# Designing a nanobody against 1865_t:CDS:1

The target was 1865_t:CDS:1 from Gigasporaceae, possibly a single domain of it.

Target sequence: MSKEKKKKLNTNNKESEDSYRHLLKLAIAELNKNNYSAFICSLTSVIDHCKQENLAIEAKFWLALIYEKGLGFGSNEKNQAFNYYEEVFDSNSKFKEKARDHLIMCYSQGIGVKKDVSKAEELYSGKPKKIK

Starting nanobody, numbered sequentially along the chain: QVQLVETGGGLVQAGGSLRLSCATSGFTLSKNFNGWYRQAPGKERELVASILPDGRIKYADSVKGRFTISRDNAKNTISLEMNSLKPDDTAVYYCNIFSLLDPDLDNWGQGTQVTVSS

The two are predicted to dock like this:
């Protein structure tokens, strides 16, 4: 790839991060104004257009919560929630361990994925704890 | 101690009614999502009804016109009035409170069984 592509990518990343942090703050403000549909649209926009993985991953975690709870607008929401939780868990996000908890629930109860108690146990044991 | 407690489940004949109640403590209901969910044997847990932070209410298509969710902020209670019950409504019903501003706020009750006989 050319130097100009790398330079443009660097500039876009910084501008994208600043812009998408603003969008996330606006999305939270829309929740405080009780504008739920605008909140979902803002999260979707961050995911579709944000080049900074930290912000996209944060938006994915919040949207996974919405989809897990059946509060989105599409069919197959629970599988989408599971896929987003996997992406968050595979990241270095501050939400990584929260996503692990949700994946354990998804596998334990068959939410968005085929029930798999062995996989849930494997995820749980990924912390240094005894299993009851 | 216990933060959400469901009551009001039981056995009822098809066409009957039940009112579920969720007693909550330590929460501000009006700034969070307040919902009722259900899980039948062998099925995924599914949304029944939710009061959104903006006060709007979403119902699952399968319960629209039959079920009513309500909230009493002074008593910290979330209620589900269930009318025209069908055998397909048989499930364990759970209340849930969660926040999109605080990821630690995602709490479930222990559930209450509703059984609708033909």
């Amino acid at each position: 790839m050319s130097k100009e592509k790398k330079k443009k990518l660097n500039t876009n990343n910084k501008e994208s991060e600043d812009s998408y942090r603003h969008l996330l703050k606006l999305a939270i403000a829309e929740l405080n104004k009780n504008n739920y549909s605008a909140f979902i649209c803002s999260l979707t926009s961050v995911i579709d257009h944000c080049k900074q993985e930290n912000l996209a991953i944060e938006a994915k975690f919040w949207l996974a919560l919405i989809y897990e709870k059946g509060l989105g607008f599409g069919s197959n929401e629970k599988n989408q929630a599971f896929n987003y939780y996997e992406e968050v868990f595979d990241s270095n996000s501050k939400f990584k361990e929260k996503a692990r908890d949700h994946l354990i629930m998804c596998y334990s109860q068959g939410i968005g994925v085929k029930k798999d108690v062995s996989k849930a146990e494997e995820l749980y044991s990924g912390k240094p704890k005894k299993i009851k | 101690q216990v933060q959400l407690v469901e009551t009001g489940g039981g056995l009822v004949q098809a066409g009957g009614s039940l009112r579920l109640s969720c007693a909550t403590s330590g929460f501000t209901l009006s700034k969070n999502f307040n919902g009722w969910y259900r899980q039948a044997p062998g099925k995924e847990r599914e949304l029944v009804a939710s009061i959104l932070p903006d006060g709007r209410i979403k119902y699952a298509d399968s319960v629209k016109g039959r079920f009513t969710i309500s909230r009493d902020n002074a008593k910290n209670t979330i209620s589900l009035e269930m009318n025209s019950l069908k055998p397909d409504d048989t499930a364990v019903y759970y209340c849930n409170i969660f926040s999109l501003l605080d990821p630690d706020l995602d709490n479930w009750g222990q559930g209450t069984q509703v059984t609708v006989s033909s």

None of these binders was made or assayed, so every structure and binding effect is a computed prediction.

## 1. Lys58 to Asn

With Lys58 to Asn in the binder's CDR2, predicted association deteriorated sharply. The lysine had hydrogen bonded to the backbone of Gly70 and Gly72 in a target loop, which the shorter, uncharged asparagine may have been unable to reach. The mutant could not be placed reliably, and the starting design remained the reference.

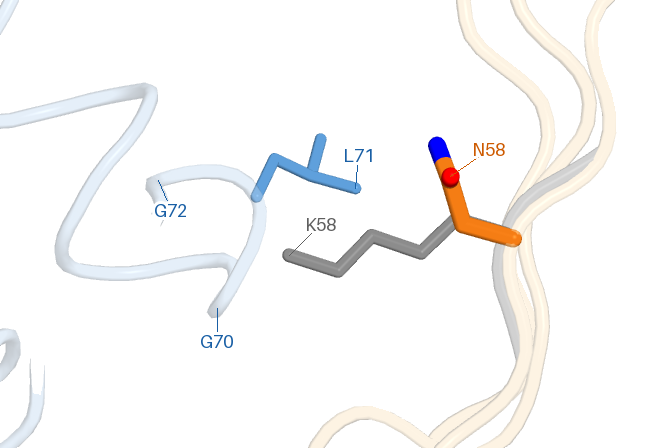
Lys58 to Asn, laid onto the earlier pose near target Gly70, Leu71 and Gly72, with the old side chain gray, the new one orange and target residues blue. These views use one predicted model apiece and draw its polar contacts as dashes; the text counts only contacts that most of the models share.

## 2. Phe33 to Glu

My read on Phe33 to Glu, in CDR1, was a large predicted loss in affinity. The ring had rested against the target's Tyr36 and Leu71, a hydrophobic surface where burying a carboxylate would probably be costly. No dependable binding geometry emerged, and Phe33 was kept.

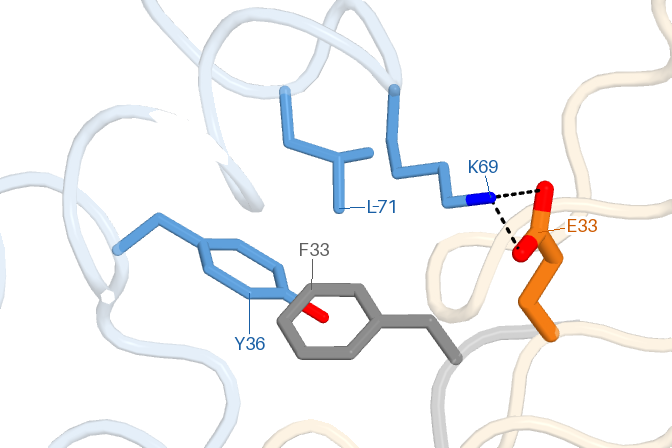
Phe33 to Glu with target Tyr36, Lys69 and Leu71.

## 3. Leu101 to Arg

Introducing Leu101 to Arg into CDR3 increased predicted affinity. The leucine had leaned on the target's Ile28, whereas the arginine only grazed Asn32 and Trp62, and binder Leu100 lost touch with target Leu65. These contacts did not explain the gain, though a long polar side chain may have suited the surroundings of Asn32. This mutant became the reference.

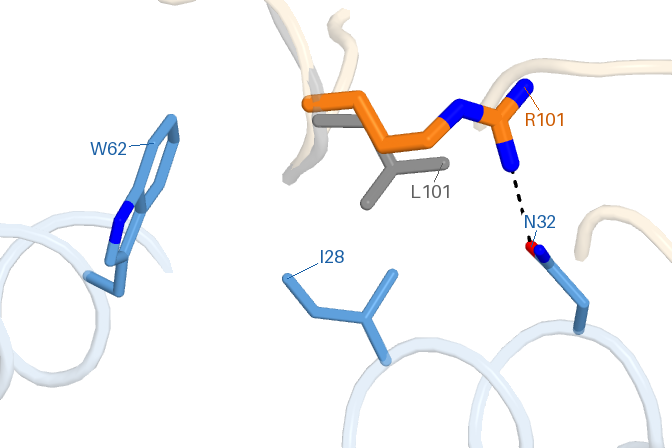
Leu101 to Arg with target Ile28, Asn32 and Trp62.

## 4. Arg56 to Asn

With Arg56 to Asn in CDR2, modelled association seemed to hold. The arginine had only brushed the target's Asn34, and the asparagine found no lasting partner, so perhaps little was at stake. Binder Arg45 and Leu47 slipped from target Ile111 and Gly70, respectively, without evident cost. The replacement was not carried forward.

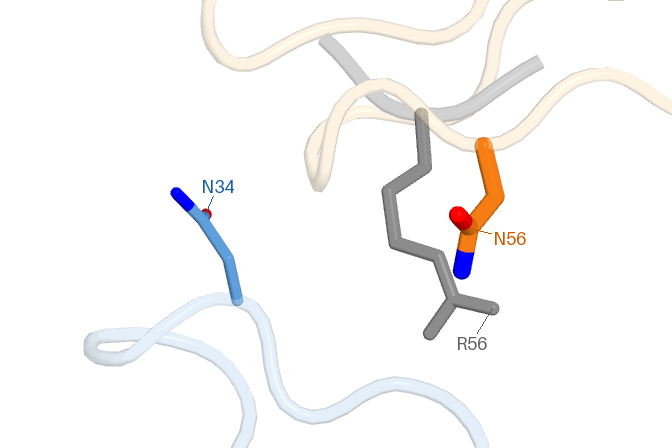
Arg56 to Asn with target Asn34.

## 5. Phe98 to Leu

For Phe98 to Leu, in CDR3, the prediction was a steep drop in affinity. The ring had spanned the target's Leu65, Lys69 and Leu71. Leucine exchanged Leu71 for Ile66, which binder Phe33 also reached, but framework residues Tyr37, Gln39 and Glu44 lost their hydrogen bonds to the target backbone. The smaller side chain may have changed how the whole binder sat. Phe98 stayed.

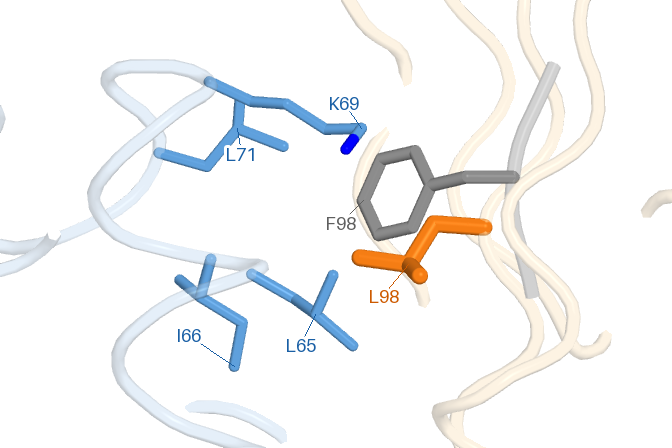
Phe98 to Leu with target Leu65, Ile66, Lys69 and Leu71.

## 6. Asp106 to His

Introducing Asp106 to His into CDR3 greatly decreased predicted affinity and left the binder's placement uncertain. The aspartate had formed a salt bridge with the target's Lys69 while lying near the like-charged Glu68. A mostly neutral histidine would relieve that repulsion but give up the bridge, which apparently mattered more. The reference was unchanged.

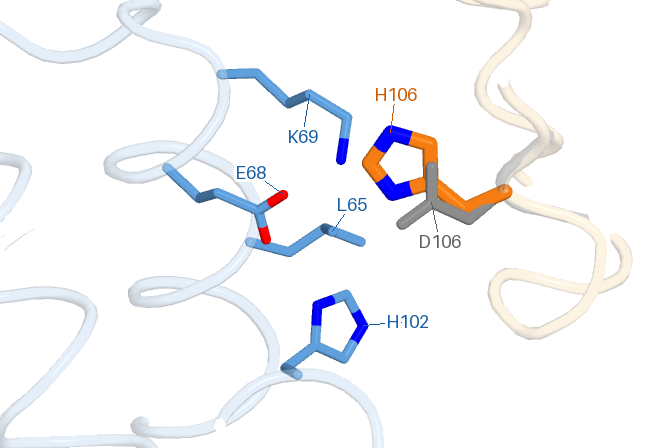
Asp106 to His, laid onto the earlier pose near target Leu65, Glu68, Lys69 and His102.

## 7. Pro103 to Ser

With Pro103 to Ser in CDR3, computed association weakened. The proline had nestled against the target's aromatic Phe61, Trp62 and Phe95. Serine hydrogen bonded to target Lys98 instead, while binder Arg45 parted from target Ile111 and binder Asn96 from target Lys69. The new bond probably could not repay the lost nonpolar contact and loop stiffness, and the proline was retained.

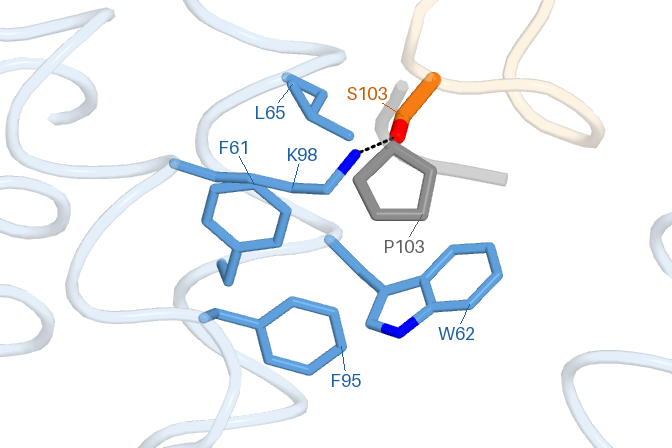
Pro103 to Ser with target Phe61, Trp62, Leu65, Phe95 and Lys98.

## 8. Arg56 to Tyr

I read Arg56 to Tyr as a large loss in predicted affinity. The arginine's light touch on target Asn34 vanished, and the tyrosine settled on nothing. Binder Glu44 gained a salt bridge to target Lys78 and binder Lys58 met target Leu71, but the framework lost contacts with the target's Gln109, Ile111 and Gly112. Since asparagine had been tolerated, losing the arginine alone did not explain the result. The mutant was dropped.

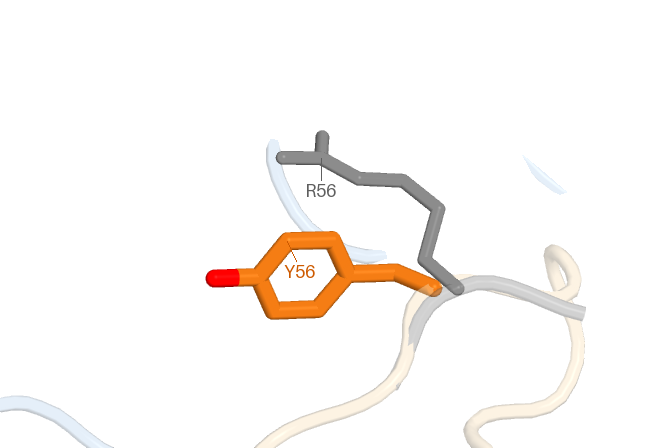
Arg56 to Tyr, with the old binder laid onto the new pose and no target residue close enough to draw.

## 9. Leu100 to Phe

Introducing Leu100 to Phe into CDR3 cut modelled affinity severely. The leucine had fitted among the target's Leu31, Phe39 and Ile66, and the phenylalanine missed Phe39. Binder Phe33 also left target Tyr36, and new contacts from binder Leu52 and Asn96 did not compensate. The rigid ring was probably too bulky for this hydrophobic patch, and Leu100 remained.

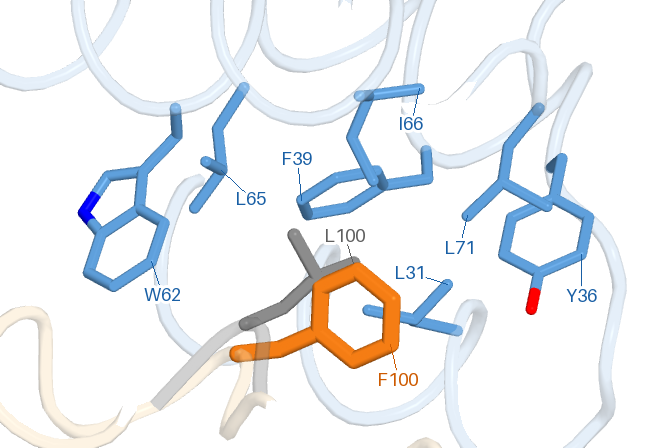
Leu100 to Phe with target Leu31, Tyr36, Phe39, Trp62, Leu65, Ile66 and Leu71.

## 10. Pro103 to Arg

With Pro103 to Arg, predicted association fell much further than it had with serine. The arginine gave up the target's Phe61, Trp62 and Phe95 and found no stable alternative. Binder Leu100 regained target Leu65, but framework Gln39, Arg45 and Leu47 all lost contacts. Both mutants suggested that this aromatic cluster preferred a compact, nonpolar partner, and the reference stood.

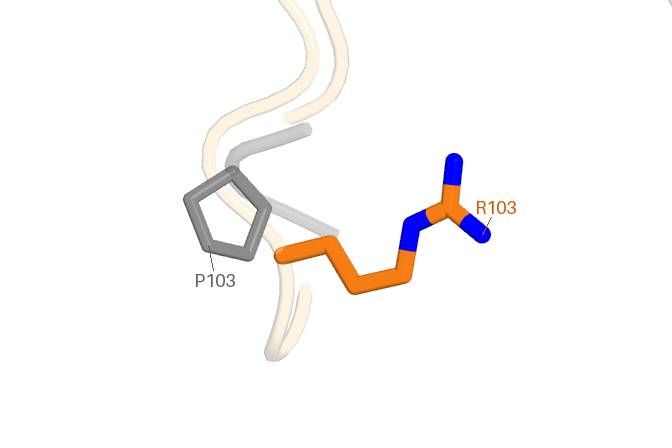
Pro103 to Arg, with the old binder laid onto the new pose and no target residue within drawing range.

## 11. Asp106 to Phe

My reading of Asp106 to Phe was a heavy predicted loss in affinity, with no trustworthy model of the complex. Like histidine, phenylalanine removed the charge near target Glu68 but could not form the salt bridge to target Lys69. This again implied that the attraction outweighed the repulsion, and Asp106 was kept.

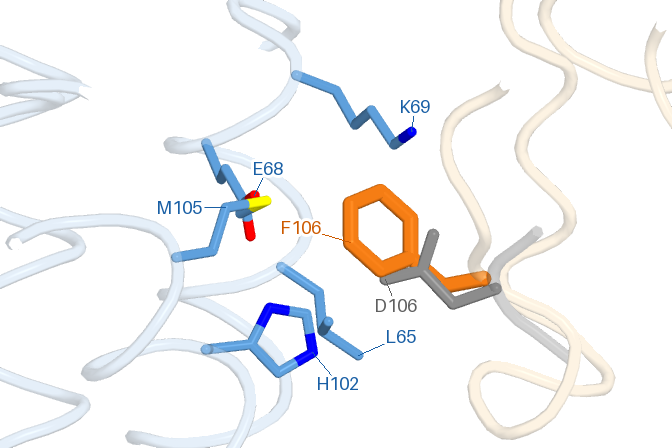
Asp106 to Phe with target Leu65, Glu68, Lys69, His102 and Met105.

## 12. Arg101 to Pro

Introducing Arg101 to Pro lowered computed affinity by a wide margin. Where the arginine had skimmed the target's Asn32 and Trp62, proline pressed against Ile28 and Trp62. Binder Phe33 and Pro103 gained contacts, but binder Phe98 lost target Leu65 and binder Leu47 lost target Gly70. Proline may have constrained CDR3 unfavorably as well as removing a polar group. Arg101 stayed.

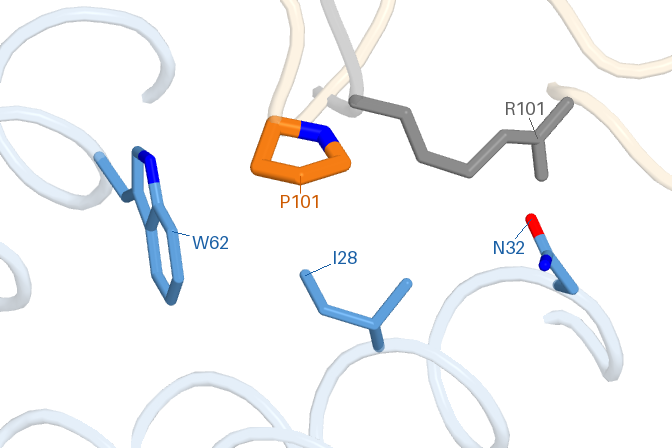
Arg101 to Pro with target Ile28, Asn32 and Trp62.

## 13. Asp104 to Thr

With Asp104 to Thr in CDR3, modelled association worsened drastically, and the binder's position could not be established. The aspartate had formed a salt bridge with the target's Lys98. Threonine is polar but uncharged, so the loss of that pairing was the likely cause. The replacement was discarded.

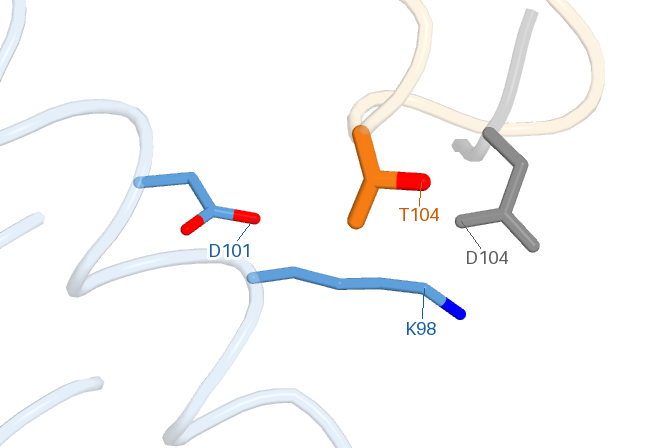
Asp104 to Thr with target Lys98 and Asp101.

## 14. Leu52 to Phe

My read on Leu52 to Phe, in CDR2, was a predicted gain in affinity. The leucine had met only the target's Tyr36, while the phenylalanine covered both Tyr36 and Leu71. The broader ring probably buried more of this hydrophobic surface, outweighing a lost contact between binder Asn96 and target Lys69. This mutant, which also carried Arg101, became the reference.

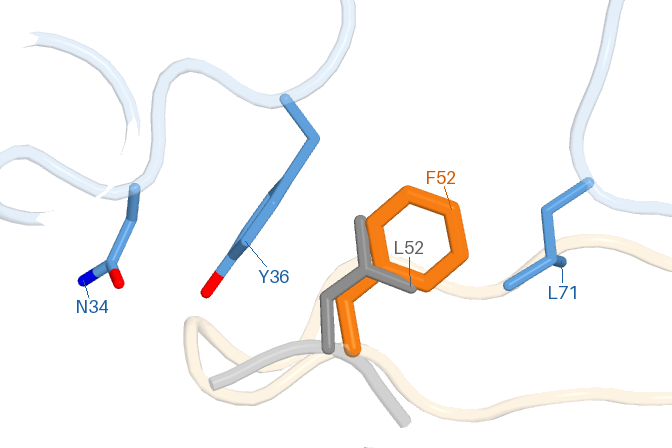
Leu52 to Phe with target Asn34, Tyr36 and Leu71.

## 15. Phe98 to Val

Introducing Phe98 to Val greatly reduced predicted affinity. Valine kept the target's Lys69 and Leu71 but lost Leu65, which binder Pro103 picked up. Framework Gln39 and Arg45 lost their hydrogen bonds to target Gln109, and Arg45 also left target Ile111. As with leucine, a smaller side chain seemed unable to span the site and keep the framework seated. Phe98 was retained.

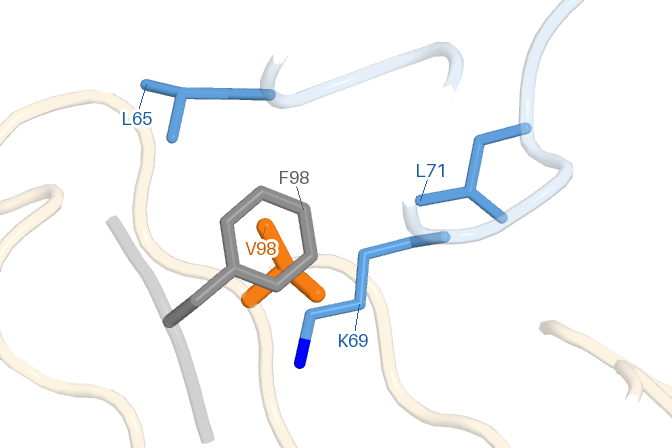
Phe98 to Val with target Leu65, Lys69 and Leu71.

## 16. Arg56 to Ser

With Arg56 to Ser, computed association deteriorated steeply. In the current reference, the arginine hydrogen bonded to the backbone of target Asn34, whereas serine merely grazed target Ser37. The framework's hold on target Gln109 and Ile111 was lost too. The missing bond may have contributed, but asparagine had been tolerated in the earlier reference and tyrosine had not, so no simple rule fitted this position. Arg56 stayed.

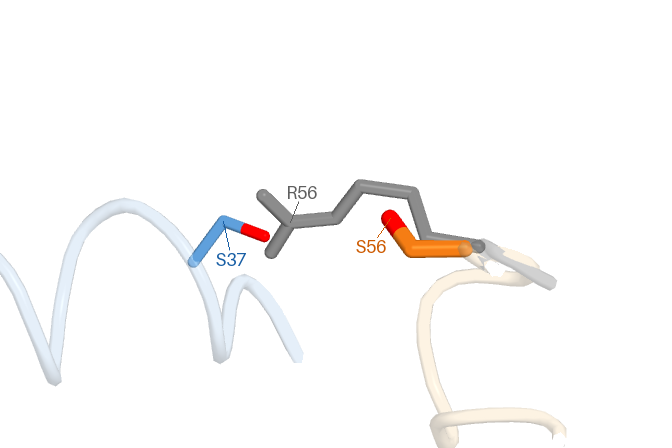
Arg56 to Ser near target Ser37, with the old binder laid onto the new pose.

## 17. Arg101 to Met

I read Arg101 to Met as a major loss in predicted affinity. The arginine by now hydrogen bonded to the target's Asn32, while methionine lay against Ile28 and Leu31, and binder Asp104 added close contact with target Lys98. Leucine, proline and methionine had each touched Ile28 and fared worse than arginine, suggesting that a polar partner for Asn32 was worth more. The reference was unchanged.

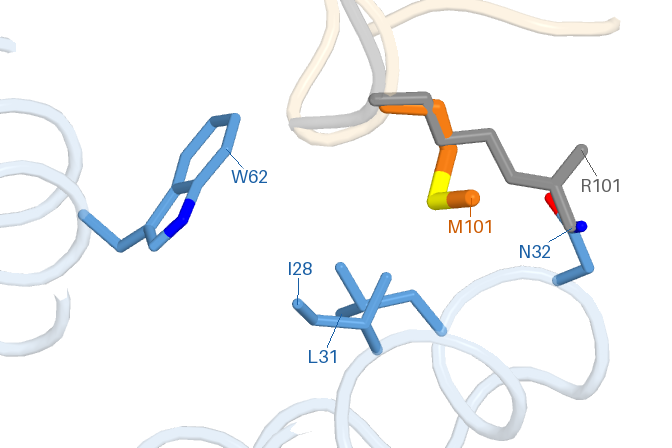
Arg101 to Met with target Ile28, Leu31, Asn32 and Trp62.

## 18. Ser99 to Gln

Introducing Ser99 to Gln into CDR3 sharply decreased modelled affinity. The serine had lightly touched the target's Trp62 and Leu65, and the glutamine held no consistent contact. Binder Lys58 gained a salt bridge with target Glu77, and binder Leu47 and Leu100 found new neighbors, but the framework came away from target Gln109 and Ile111. The longer side chain may have displaced the loop, and Ser99 was kept.

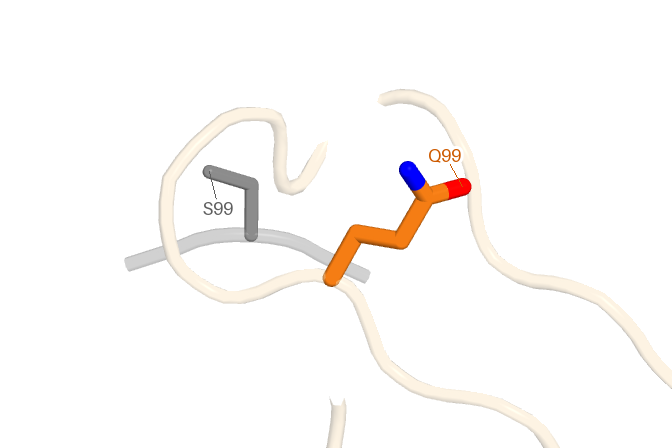
Ser99 to Gln, with no target residue near enough to draw.

## The final design

The best design combined Leu101 to Arg with Leu52 to Phe. It was predicted to bind far better than the starting nanobody, and its interface was modelled with confidence.

Final sequence: QVQLVETGGGLVQAGGSLRLSCATSGFTLSKNFNGWYRQAPGKERELVASIFPDGRIKYADSVKGRFTISRDNAKNTISLEMNSLKPDDTAVYYCNIFSLRDPDLDNWGQGTQVTVSS

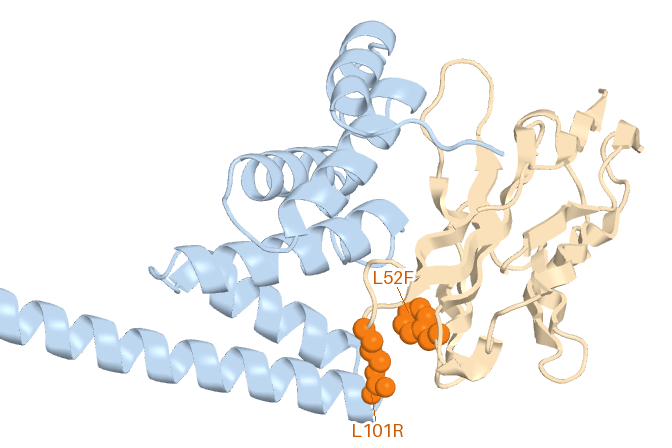
The final complex, with the target pale blue, the binder pale orange and the side chains that differ from the start as orange spheres.

## What the predictions favored

The predictions favored hydrophobic side chains matched in size to each patch of the target. Binder Phe33 and Phe52 covered target Tyr36 and Leu71, and binder Phe98 spanned target Leu65, Lys69 and Leu71. More compact residues suited the other patches: binder Leu100 against target Leu31, Phe39 and Ile66, and binder Pro103 against target Phe61, Trp62 and Phe95.

Around this core, they favored acidic side chains at binder positions 104 and 106, facing target Lys98 and Lys69. They also favored long hydrogen-bond donors, with binder Lys58 reaching the backbone of target Gly70 and Gly72, and binder Arg101 reaching target Asn32. Binder Arg56 was the safest choice near target Asn34, although its role was less clear.

The binder's framework contributed too, with Tyr37 at target Lys69, and Gln39, Glu44 and Arg45 along the target loop near Gln109 to Gly112. These positions were never replaced, but their contacts often slipped in weaker mutants. At the binder positions that were varied, the predictions argued against charge at 33, polar residues at 103, a smaller residue at 98, larger ones at 99 or 100, nonpolar ones at 101, and removing the charge at 58, 104 or 106.